The target was a thioredoxin family protein from an Acholeplasmataceae bacterium.

Target sequence: MVNMITYLNSLNYNKEVTLNKKRVILLFTASWCLACDEILPKYEQWAKRYSNKLEFKIVDMHKNKRIVKKYDVASSLTFLIIENKTVINRFAGMQTDETFDYFINRK

Starting antibody Fv, with the heavy and light chains each numbered sequentially: VH: QVKLVQSGAEVKKPGASVKVSCKASGYDSIYYNVAWVRQAPGQGLEWIGEIRVVNGKTNYAQKFQGRATMTADTSTSTVYMELSSLRSEDTAVYYCARSRIDLYRYGVWGQGTTVTVSS VL: DIQMTQSPSSLSASVGDRVTITCQASQDIEGELNWYQQKPGKAPKLLIYYANKLRSGVPSRFSGSGSGTDYTFTISSLQPEDIATYYCQQAEEPPYTFGGGTKVEIK

Here is the predicted structure of the unmutated complex.
Amino acid sequence: MVNMITYLNSLNYNKEVTLNKKRVILLFTASWCLACDEILPKYEQWAKRYSNKLEFKIVDMHKNKRIVKKYDVASSLTFLIIENKTVINRFAGMQTDETFDYFINRK
Amino acid sequence: QVKLVQSGAEVKKPGASVKVSCKASGYDSIYYNVAWVRQAPGQGLEWIGEIRVVNGKTNYAQKFQGRATMTADTSTSTVYMELSSLRSEDTAVYYCARSRIDLYRYGVWGQGTTVTVSS
Amino acid sequence: DIQMTQSPSSLSASVGDRVTITCQASQDIEGELNWYQQKPGKAPKLLIYYANKLRSGVPSRFSGSGSGTDYTFTISSLQPEDIATYYCQQAEEPPYTFGGGTKVEIK
Repeated sequence: MVNMITYLNSLNYNKEVTLNKKRVILLFTASWCLACDEILPKYEQWAKRYSNKLEFKIVDMHKNKRIVKKYDVASSLTFLIIENKTVINRFAGMQTDETFDYFINRK
Repeated sequence: QVKLVQSGAEVKKPGASVKVSCKASGYDSIYYNVAWVRQAPGQGLEWIGEIRVVNGKTNYAQKFQGRATMTADTSTSTVYMELSSLRSEDTAVYYCARSRIDLYRYGVWGQGTTVTVSS
Repeated sequence: DIQMTQSPSSLSASVGDRVTITCQASQDIEGELNWYQQKPGKAPKLLIYYANKLRSGVPSRFSGSGSGTDYTFTISSLQPEDIATYYCQQAEEPPYTFGGGTKVEIK
């Protein structure tokens, strides 16, 4: 199985996000979020499906308070799409295959 | 419905090594930690260490550093824990347990492997 | 390493009684505390995560509370099937240490 998702931390953030020339999606998760357990298998499947369009990352909110503050993320299950150091889309909550596809293709 | 199935009971002499396996069945993912926790007879739970399956990164409690070695084989969904230089106080039931990366709550446990160290 | 002091080490109570178990961490663990039930000859079972979140399928008579260094586990009305040893576990930083356990028996 090829690793399609990167778990972010302070050591790899610059390489994986700031200096990354490809479009990146961040999913914010937390230890207090039970619904995150439901979304994560879907996120793995989306990472396979859309690997040629987006690089998939996960941010644990408790372990990465600096990243959370940087993007002003208020809740778990927040998705950020970043291109050229700029957040180009932000959405939150449970997603279906259809709504996820809609949001990642939205301008 | 992930299940963790561990290898069978072991009887070892002091100074030997033991290698316990923990095989996952059901959901096929590499985005988990597998921890090892032991319990000596009549005693509480003791965290030994963990392995992050996706990259093989390990972290051991200081007590086990240098004696415990954890490895993962993603092709077989199996994690191994080897404990060397066994002593009588290493007699315990050894559990594997699984969590999502960064969460460290253990929602899935193996059935346990009894390791007995005696002369 | 974070030490977890769990008390009492054992208790005996009647069916229907309220049972309270405490854990104290040697430093602030920011709510990263889990509670497990272990019956003889069985692996531990996760009941509560992040101090007060009940795992799906766990009876509502089980609850948790606390913050900082001080955490409490409560069984509101003890049932015969609740005979077990209960463990807290901190999930803030490795090693992810357990409390010493509390053996709960019926009078």

All structures and outcomes below were computed, not measured.

## Mutant 1: heavy D102R

Heavy D102R led to a large loss in predicted complex formation relative to the template, meaning the best design so far, here the starting Fv. In CDR-H3, heavy D102 had rested against target D60. Arginine might seem a natural partner for that acid, yet the mutant could not be placed reliably on the target. Its long side chain may not have fitted.

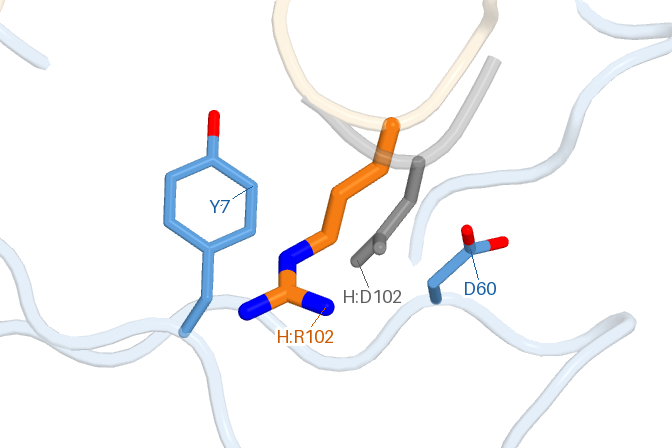
Heavy D102R beside target Y7 and D60, with the old side chain gray, the new one orange and target residues blue. Throughout, dashed lines are the polar contacts of just the one model drawn; some don't hold up in repeat predictions, and the text doesn't count them.

## Mutant 2: heavy R105W

Predicted binding with heavy R105W worsened sharply. Heavy R105, also in CDR-H3, had formed a salt bridge with target D37 and a hydrogen bond to the backbone of target S31. Tryptophan brought bulk without the positive charge, and no dependable binding arrangement emerged.

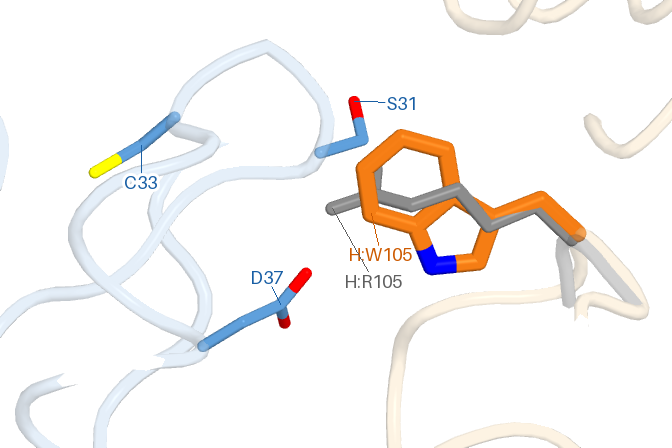
Heavy R105W laid onto the earlier design's pose, with target S31, C33 and D37.

## Mutant 3: heavy Y31H

Upon the heavy Y31H replacement, the modelled complex formed far less readily. In CDR-H1, heavy Y31 had hydrogen-bonded to target N3 and the backbone of M4 and I5, while lying against I5, Y7 and E44. The shorter histidine may have been unable to reproduce those interactions, though the mutant's position was too uncertain to tell.

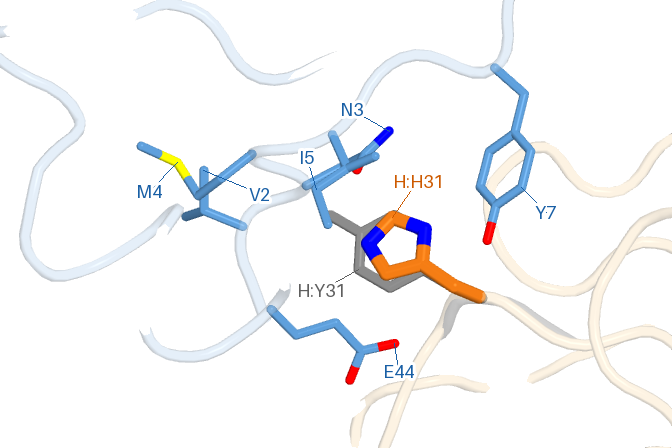
Heavy Y31H with target V2, N3, M4, I5, Y7 and E44.

## Mutant 4: light Y50K

The light Y50K form was predicted to grip the target far less tightly. Light Y50, in CDR-L2, had leaned on target W32. With lysine the Fv found no clear placement, plausibly because a flexible, charged chain was a poor substitute for a flat ring beside tryptophan.

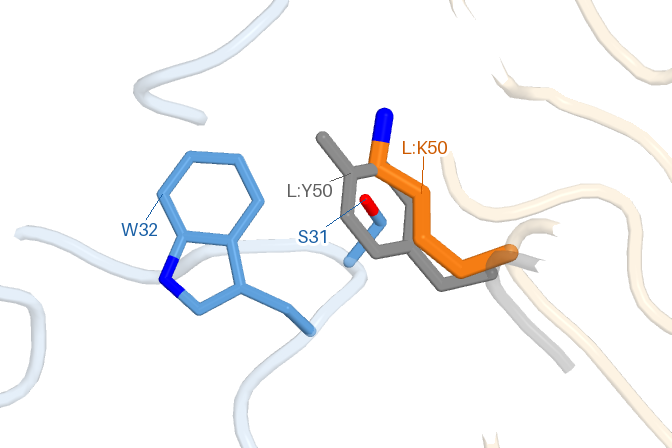
Light Y50K with target S31 and W32.

## Mutant 5: heavy R105V

Carrying heavy R105V, the binder was expected to bind much worse than the template. Valine could supply neither the salt bridge to target D37 nor the hydrogen bond to target S31, and the docking was again unreliable. Since a small side chain fared as poorly as a large one, bulk alone seemed not to be the problem.

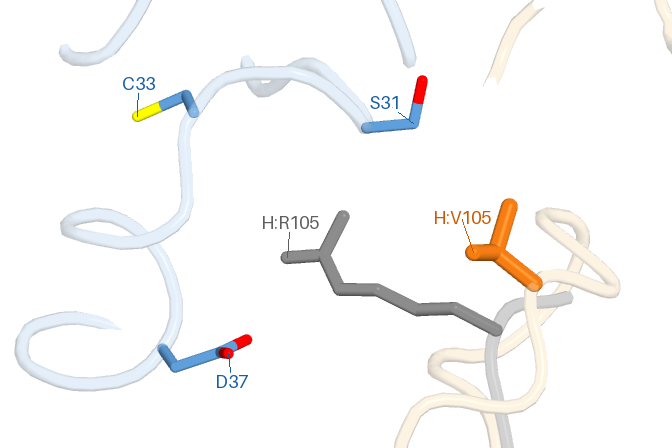
Heavy R105V with target S31, C33 and D37.

## Mutant 6: heavy L103F

Heavy L103F brought a gain in predicted complex formation. Leucine at this CDR-H3 position had touched only target S31, whereas phenylalanine spread across T29, A30, S31, C36 and L40, where a target strand, loop and helix came together. The ring may have suited this partly nonpolar patch, even though heavy D102 now sat close to the like charge of target D60. This mutant became the template.

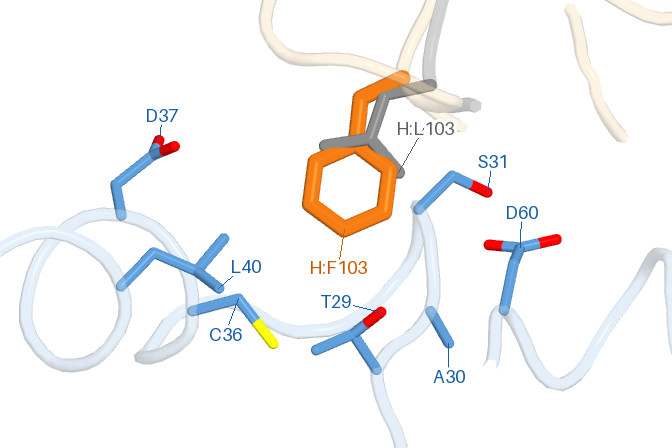
Heavy L103F with target T29, A30, S31, C36, D37, L40 and D60.

## Mutant 7: heavy R105Y

Modelled binding with heavy R105Y worsened greatly, and no trustworthy complex was obtained. Tyrosine could donate a hydrogen bond but could not form a salt bridge with target D37. Together with the tryptophan and valine mutants, this suggested a need for arginine's charge and reach.

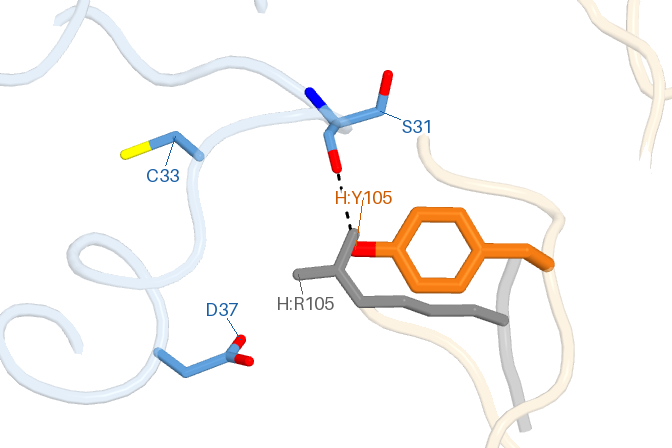
Heavy R105Y with target S31, C33 and D37.

## Mutant 8: heavy D102H

With heavy D102H, the predicted complex formed about as readily. In the template, the aspartate had made a salt bridge with target K63 while crowding the acidic target D60. Histidine gave up both attraction and repulsion and lay against target Y7 and D60. Light E92 gained a salt bridge and a backbone hydrogen bond to target K63, while heavy D28 left target M1. These changes may have cancelled, and the template was kept.

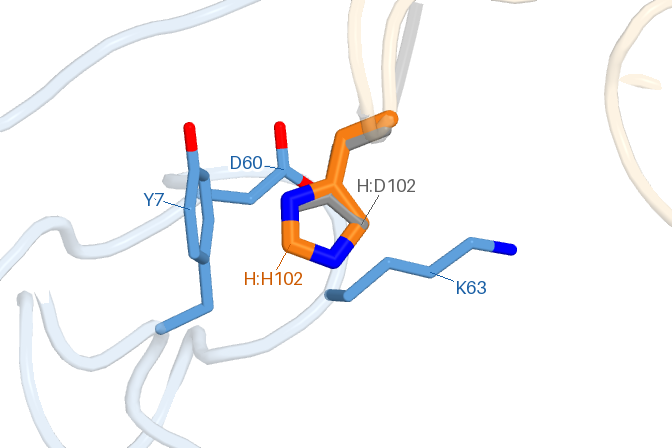
Heavy D102H with target Y7, D60 and K63.

## Mutant 9: heavy R52E

The heavy R52E form gripped the target about as tightly in the prediction and was not adopted. Neither residue at this CDR-H2 position made a lasting contact with the target, which probably explained why reversing the charge mattered so little. Elsewhere, heavy R100 slipped off target P41.

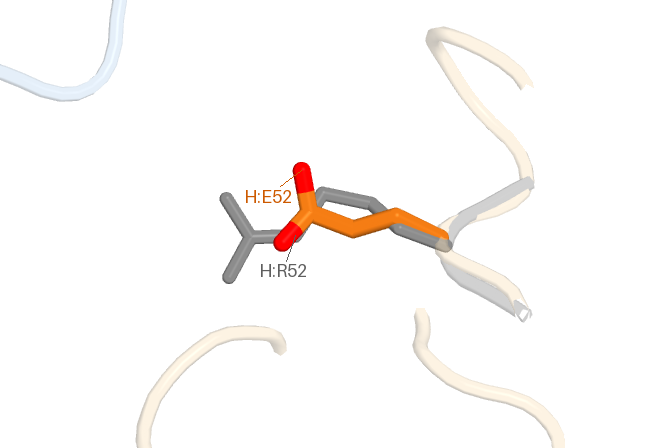
Heavy R52E, with no target residue near enough to be drawn.

## Mutant 10: heavy I101V

Carrying heavy I101V, the binder was predicted to bind much like the template, which was retained. Both branched, nonpolar side chains rested on target Y7 from CDR-H3, so isoleucine's extra carbon appeared dispensable.

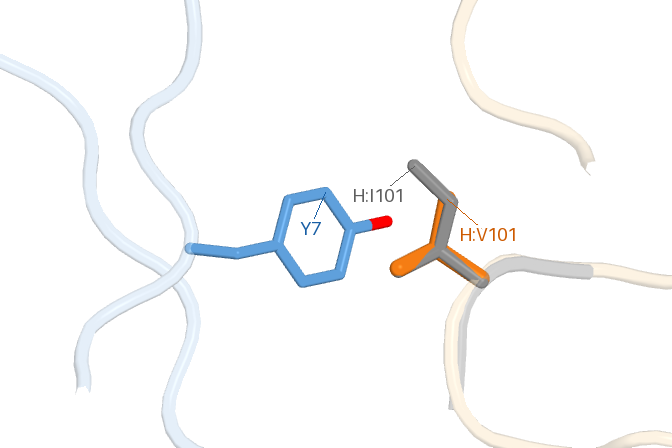
Heavy I101V with target Y7.

## Mutant 11: light Y50F

Light Y50F made no appreciable difference to computed complex formation and was not carried forward. Phenylalanine met target W32 as tyrosine had, implying that the ring mattered more than the hydroxyl.

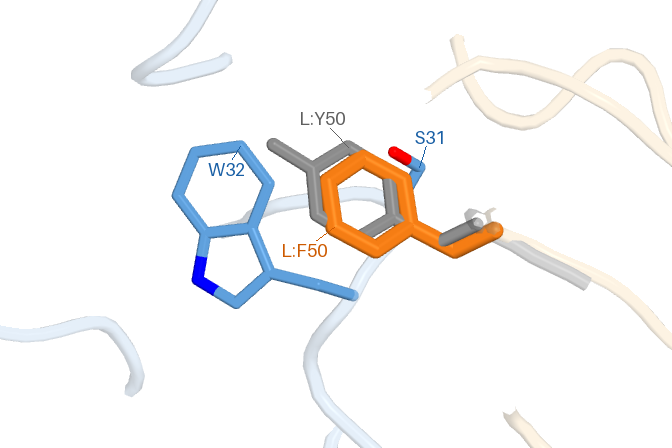
Light Y50F with target S31 and W32.

## Mutant 12: heavy Y31D

Predicted binding with heavy Y31D held, and the template stood. Aspartate kept a hydrogen bond to target N3 and nestled against it, but gave up tyrosine's contacts with target M4, I5 and E44. The surroundings adjusted: heavy D28 moved from target M1 to P41, heavy I30 gained a backbone hydrogen bond to target E44, and heavy V54 left target N3. Heavy R100 lost its salt bridge to target E44 and settled against D37.

Tyrosine was therefore not essential on this template. The contacts did not explain why histidine had fared so much worse, although it had been tried on the earlier template.

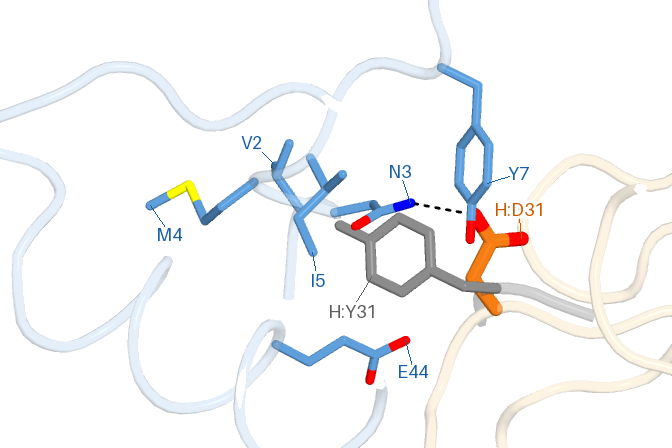
Heavy Y31D with target V2, N3, M4, I5, Y7 and E44.

## Mutant 13: light Y50L

Upon the light Y50L replacement, the modelled complex formed much less readily. Leucine still reached target W32 and also touched S31, but CDR-H3 suffered: heavy R100 left target P41, heavy D102 lost its salt bridge to target K63, and heavy F103 left target T29. With phenylalanine tolerated and both lysine and leucine costly, the position appeared to need an aromatic ring rather than mere hydrophobicity.

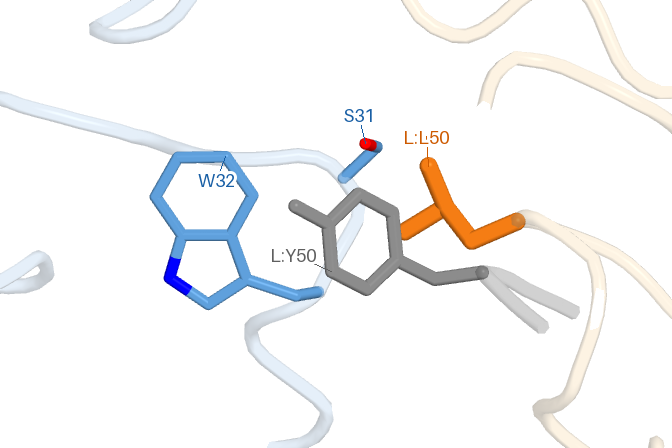
Light Y50L with target S31 and W32.

## Mutant 14: heavy Y104F

The heavy Y104F form was expected to grip the target about as tightly, leaving the template in place. Either ring at this CDR-H3 position only grazed target K63, so the hydroxyl seemed to contribute little. Heavy D28 again lost touch with target M1.

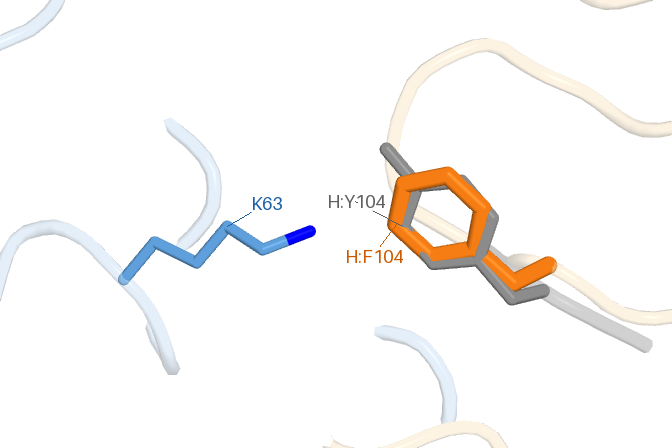
Heavy Y104F with target K63.

## Mutant 15: heavy D102T

Carrying heavy D102T, the binder matched the template in predicted binding and did not replace it. Threonine hydrogen-bonded to target D60 instead of repelling it, but forfeited the salt bridge to target K63. Light E92 gained a backbone hydrogen bond to that lysine, while heavy R100 lost its hold on target P41 and E44. Aspartate, histidine and threonine were all accepted here, consistent with arginine having been too long or too positive.

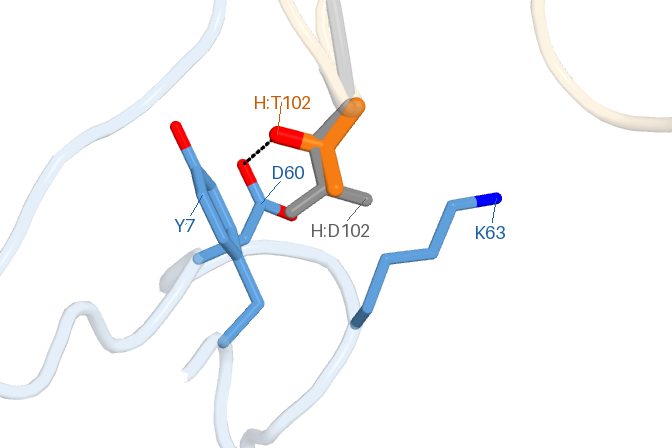
Heavy D102T with target Y7, D60 and K63.

## Mutant 16: heavy F103V

Heavy F103V made little difference to predicted complex formation, and phenylalanine stayed. Of the patch the ring had covered, valine touched only target S31. Heavy R100 shifted from target P41 and E44 to D37 and the backbone of A30, light Y49 reached target W32, and heavy D102 no longer crowded the charge of target D60. These adjustments may have compensated. Since valine touched no more than leucine had, coverage alone could not explain the results at this position.

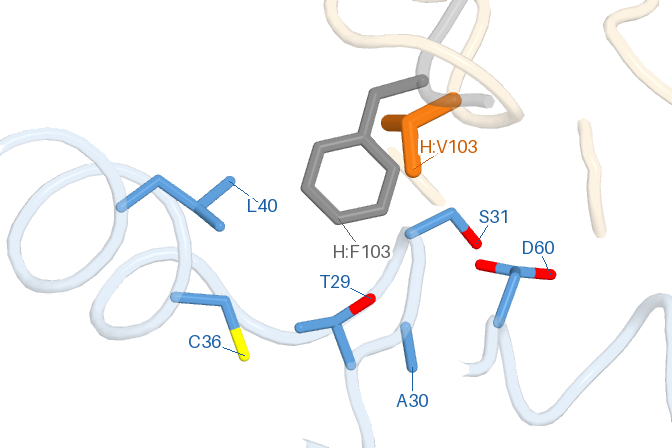
Heavy F103V with target T29, A30, S31, C36, L40 and D60.

## Mutant 17: heavy R100H

Computed binding with heavy R100H worsened. In the template, this CDR-H3 arginine had stretched along a target helix, forming salt bridges with D37 and E44, hydrogen-bonding to the D37 backbone and lying over L40 and P41. Histidine managed only a hydrogen bond to target D37, and heavy D102 lost its salt bridge to target K63. A short, mostly neutral side chain was probably ill suited to this acidic stretch.

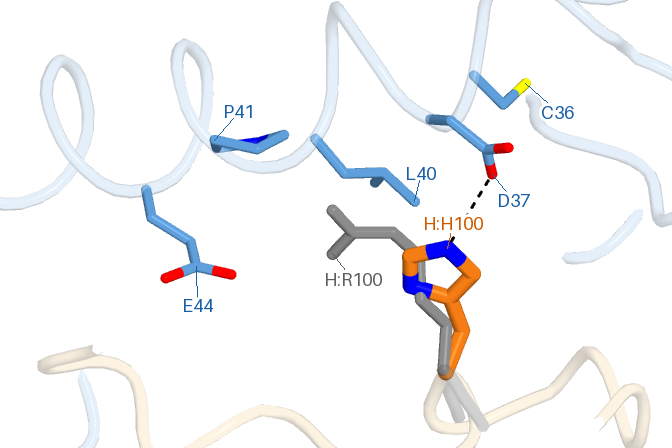
Heavy R100H with target C36, D37, L40, P41 and E44.

## Mutant 18: heavy G107D

Upon the heavy G107D replacement, the predicted complex formed more readily, and this mutant became the template. The CDR-H3 glycine had made no persistent target contact, and aspartate added only a like charge near target D37, normally a liability. The contacts did not explain the gain, though an effect on loop shape was possible.

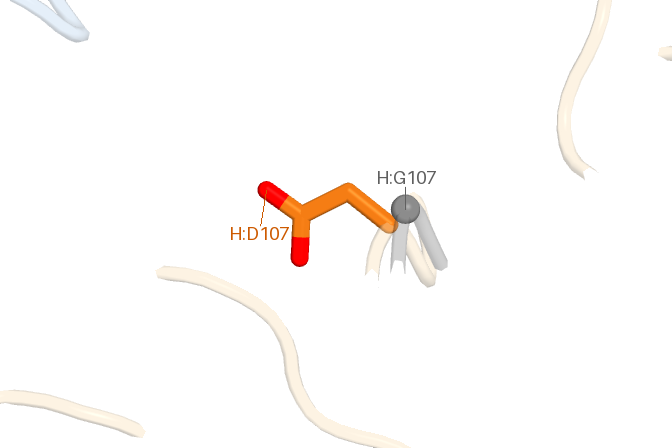
Heavy G107D, with no target residue near enough to be drawn.

## What the predictions favored

The best design carried heavy L103F/G107D. It was predicted to bind far better than the starting Fv, with a confidently modelled interface.

Final sequence: VH: QVKLVQSGAEVKKPGASVKVSCKASGYDSIYYNVAWVRQAPGQGLEWIGEIRVVNGKTNYAQKFQGRATMTADTSTSTVYMELSSLRSEDTAVYYCARSRIDFYRYDVWGQGTTVTVSS VL: DIQMTQSPSSLSASVGDRVTITCQASQDIEGELNWYQQKPGKAPKLLIYYANKLRSGVPSRFSGSGSGTDYTFTISSLQPEDIATYYCQQAEEPPYTFGGGTKVEIK

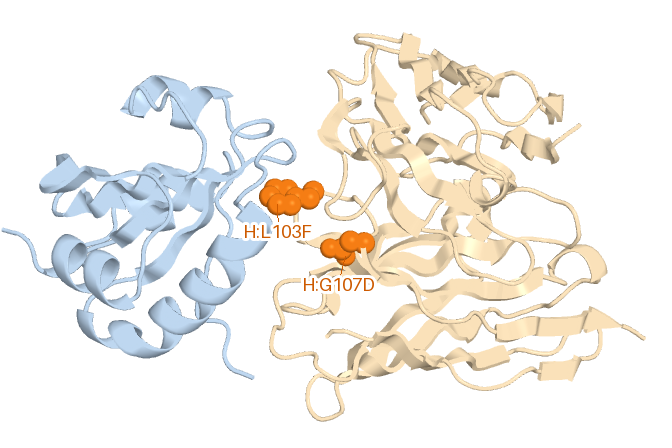
The whole final complex, with the target pale blue, the binder pale orange and the side chains that differ from the start as orange spheres.

The predictions favored long, positive side chains facing the target's acidic helix: heavy R105 for target D37 and the S31 backbone, and heavy R100 for target L40, P41 and E44. They also favored an aromatic ring at light 50 against target W32. At heavy 103, phenylalanine was preferred to leucine, although valine did about as well as phenylalanine. Aspartate was preferred to glycine at heavy 107, for unclear reasons.

There was more latitude elsewhere. Heavy 31 accepted tyrosine or aspartate, each hydrogen-bonded to target N3. Heavy 101 took isoleucine or valine against target Y7, and heavy 102 took aspartate, histidine or threonine beside target D60. Light E30, E32 and E92 made further contacts around target S31, H62 and K65 but were never varied.

The replacements to avoid, according to the predictions, were uncharged residues at heavy 105, histidine at heavy 100 or heavy 31, arginine at heavy 102, and non-aromatic side chains at light 50.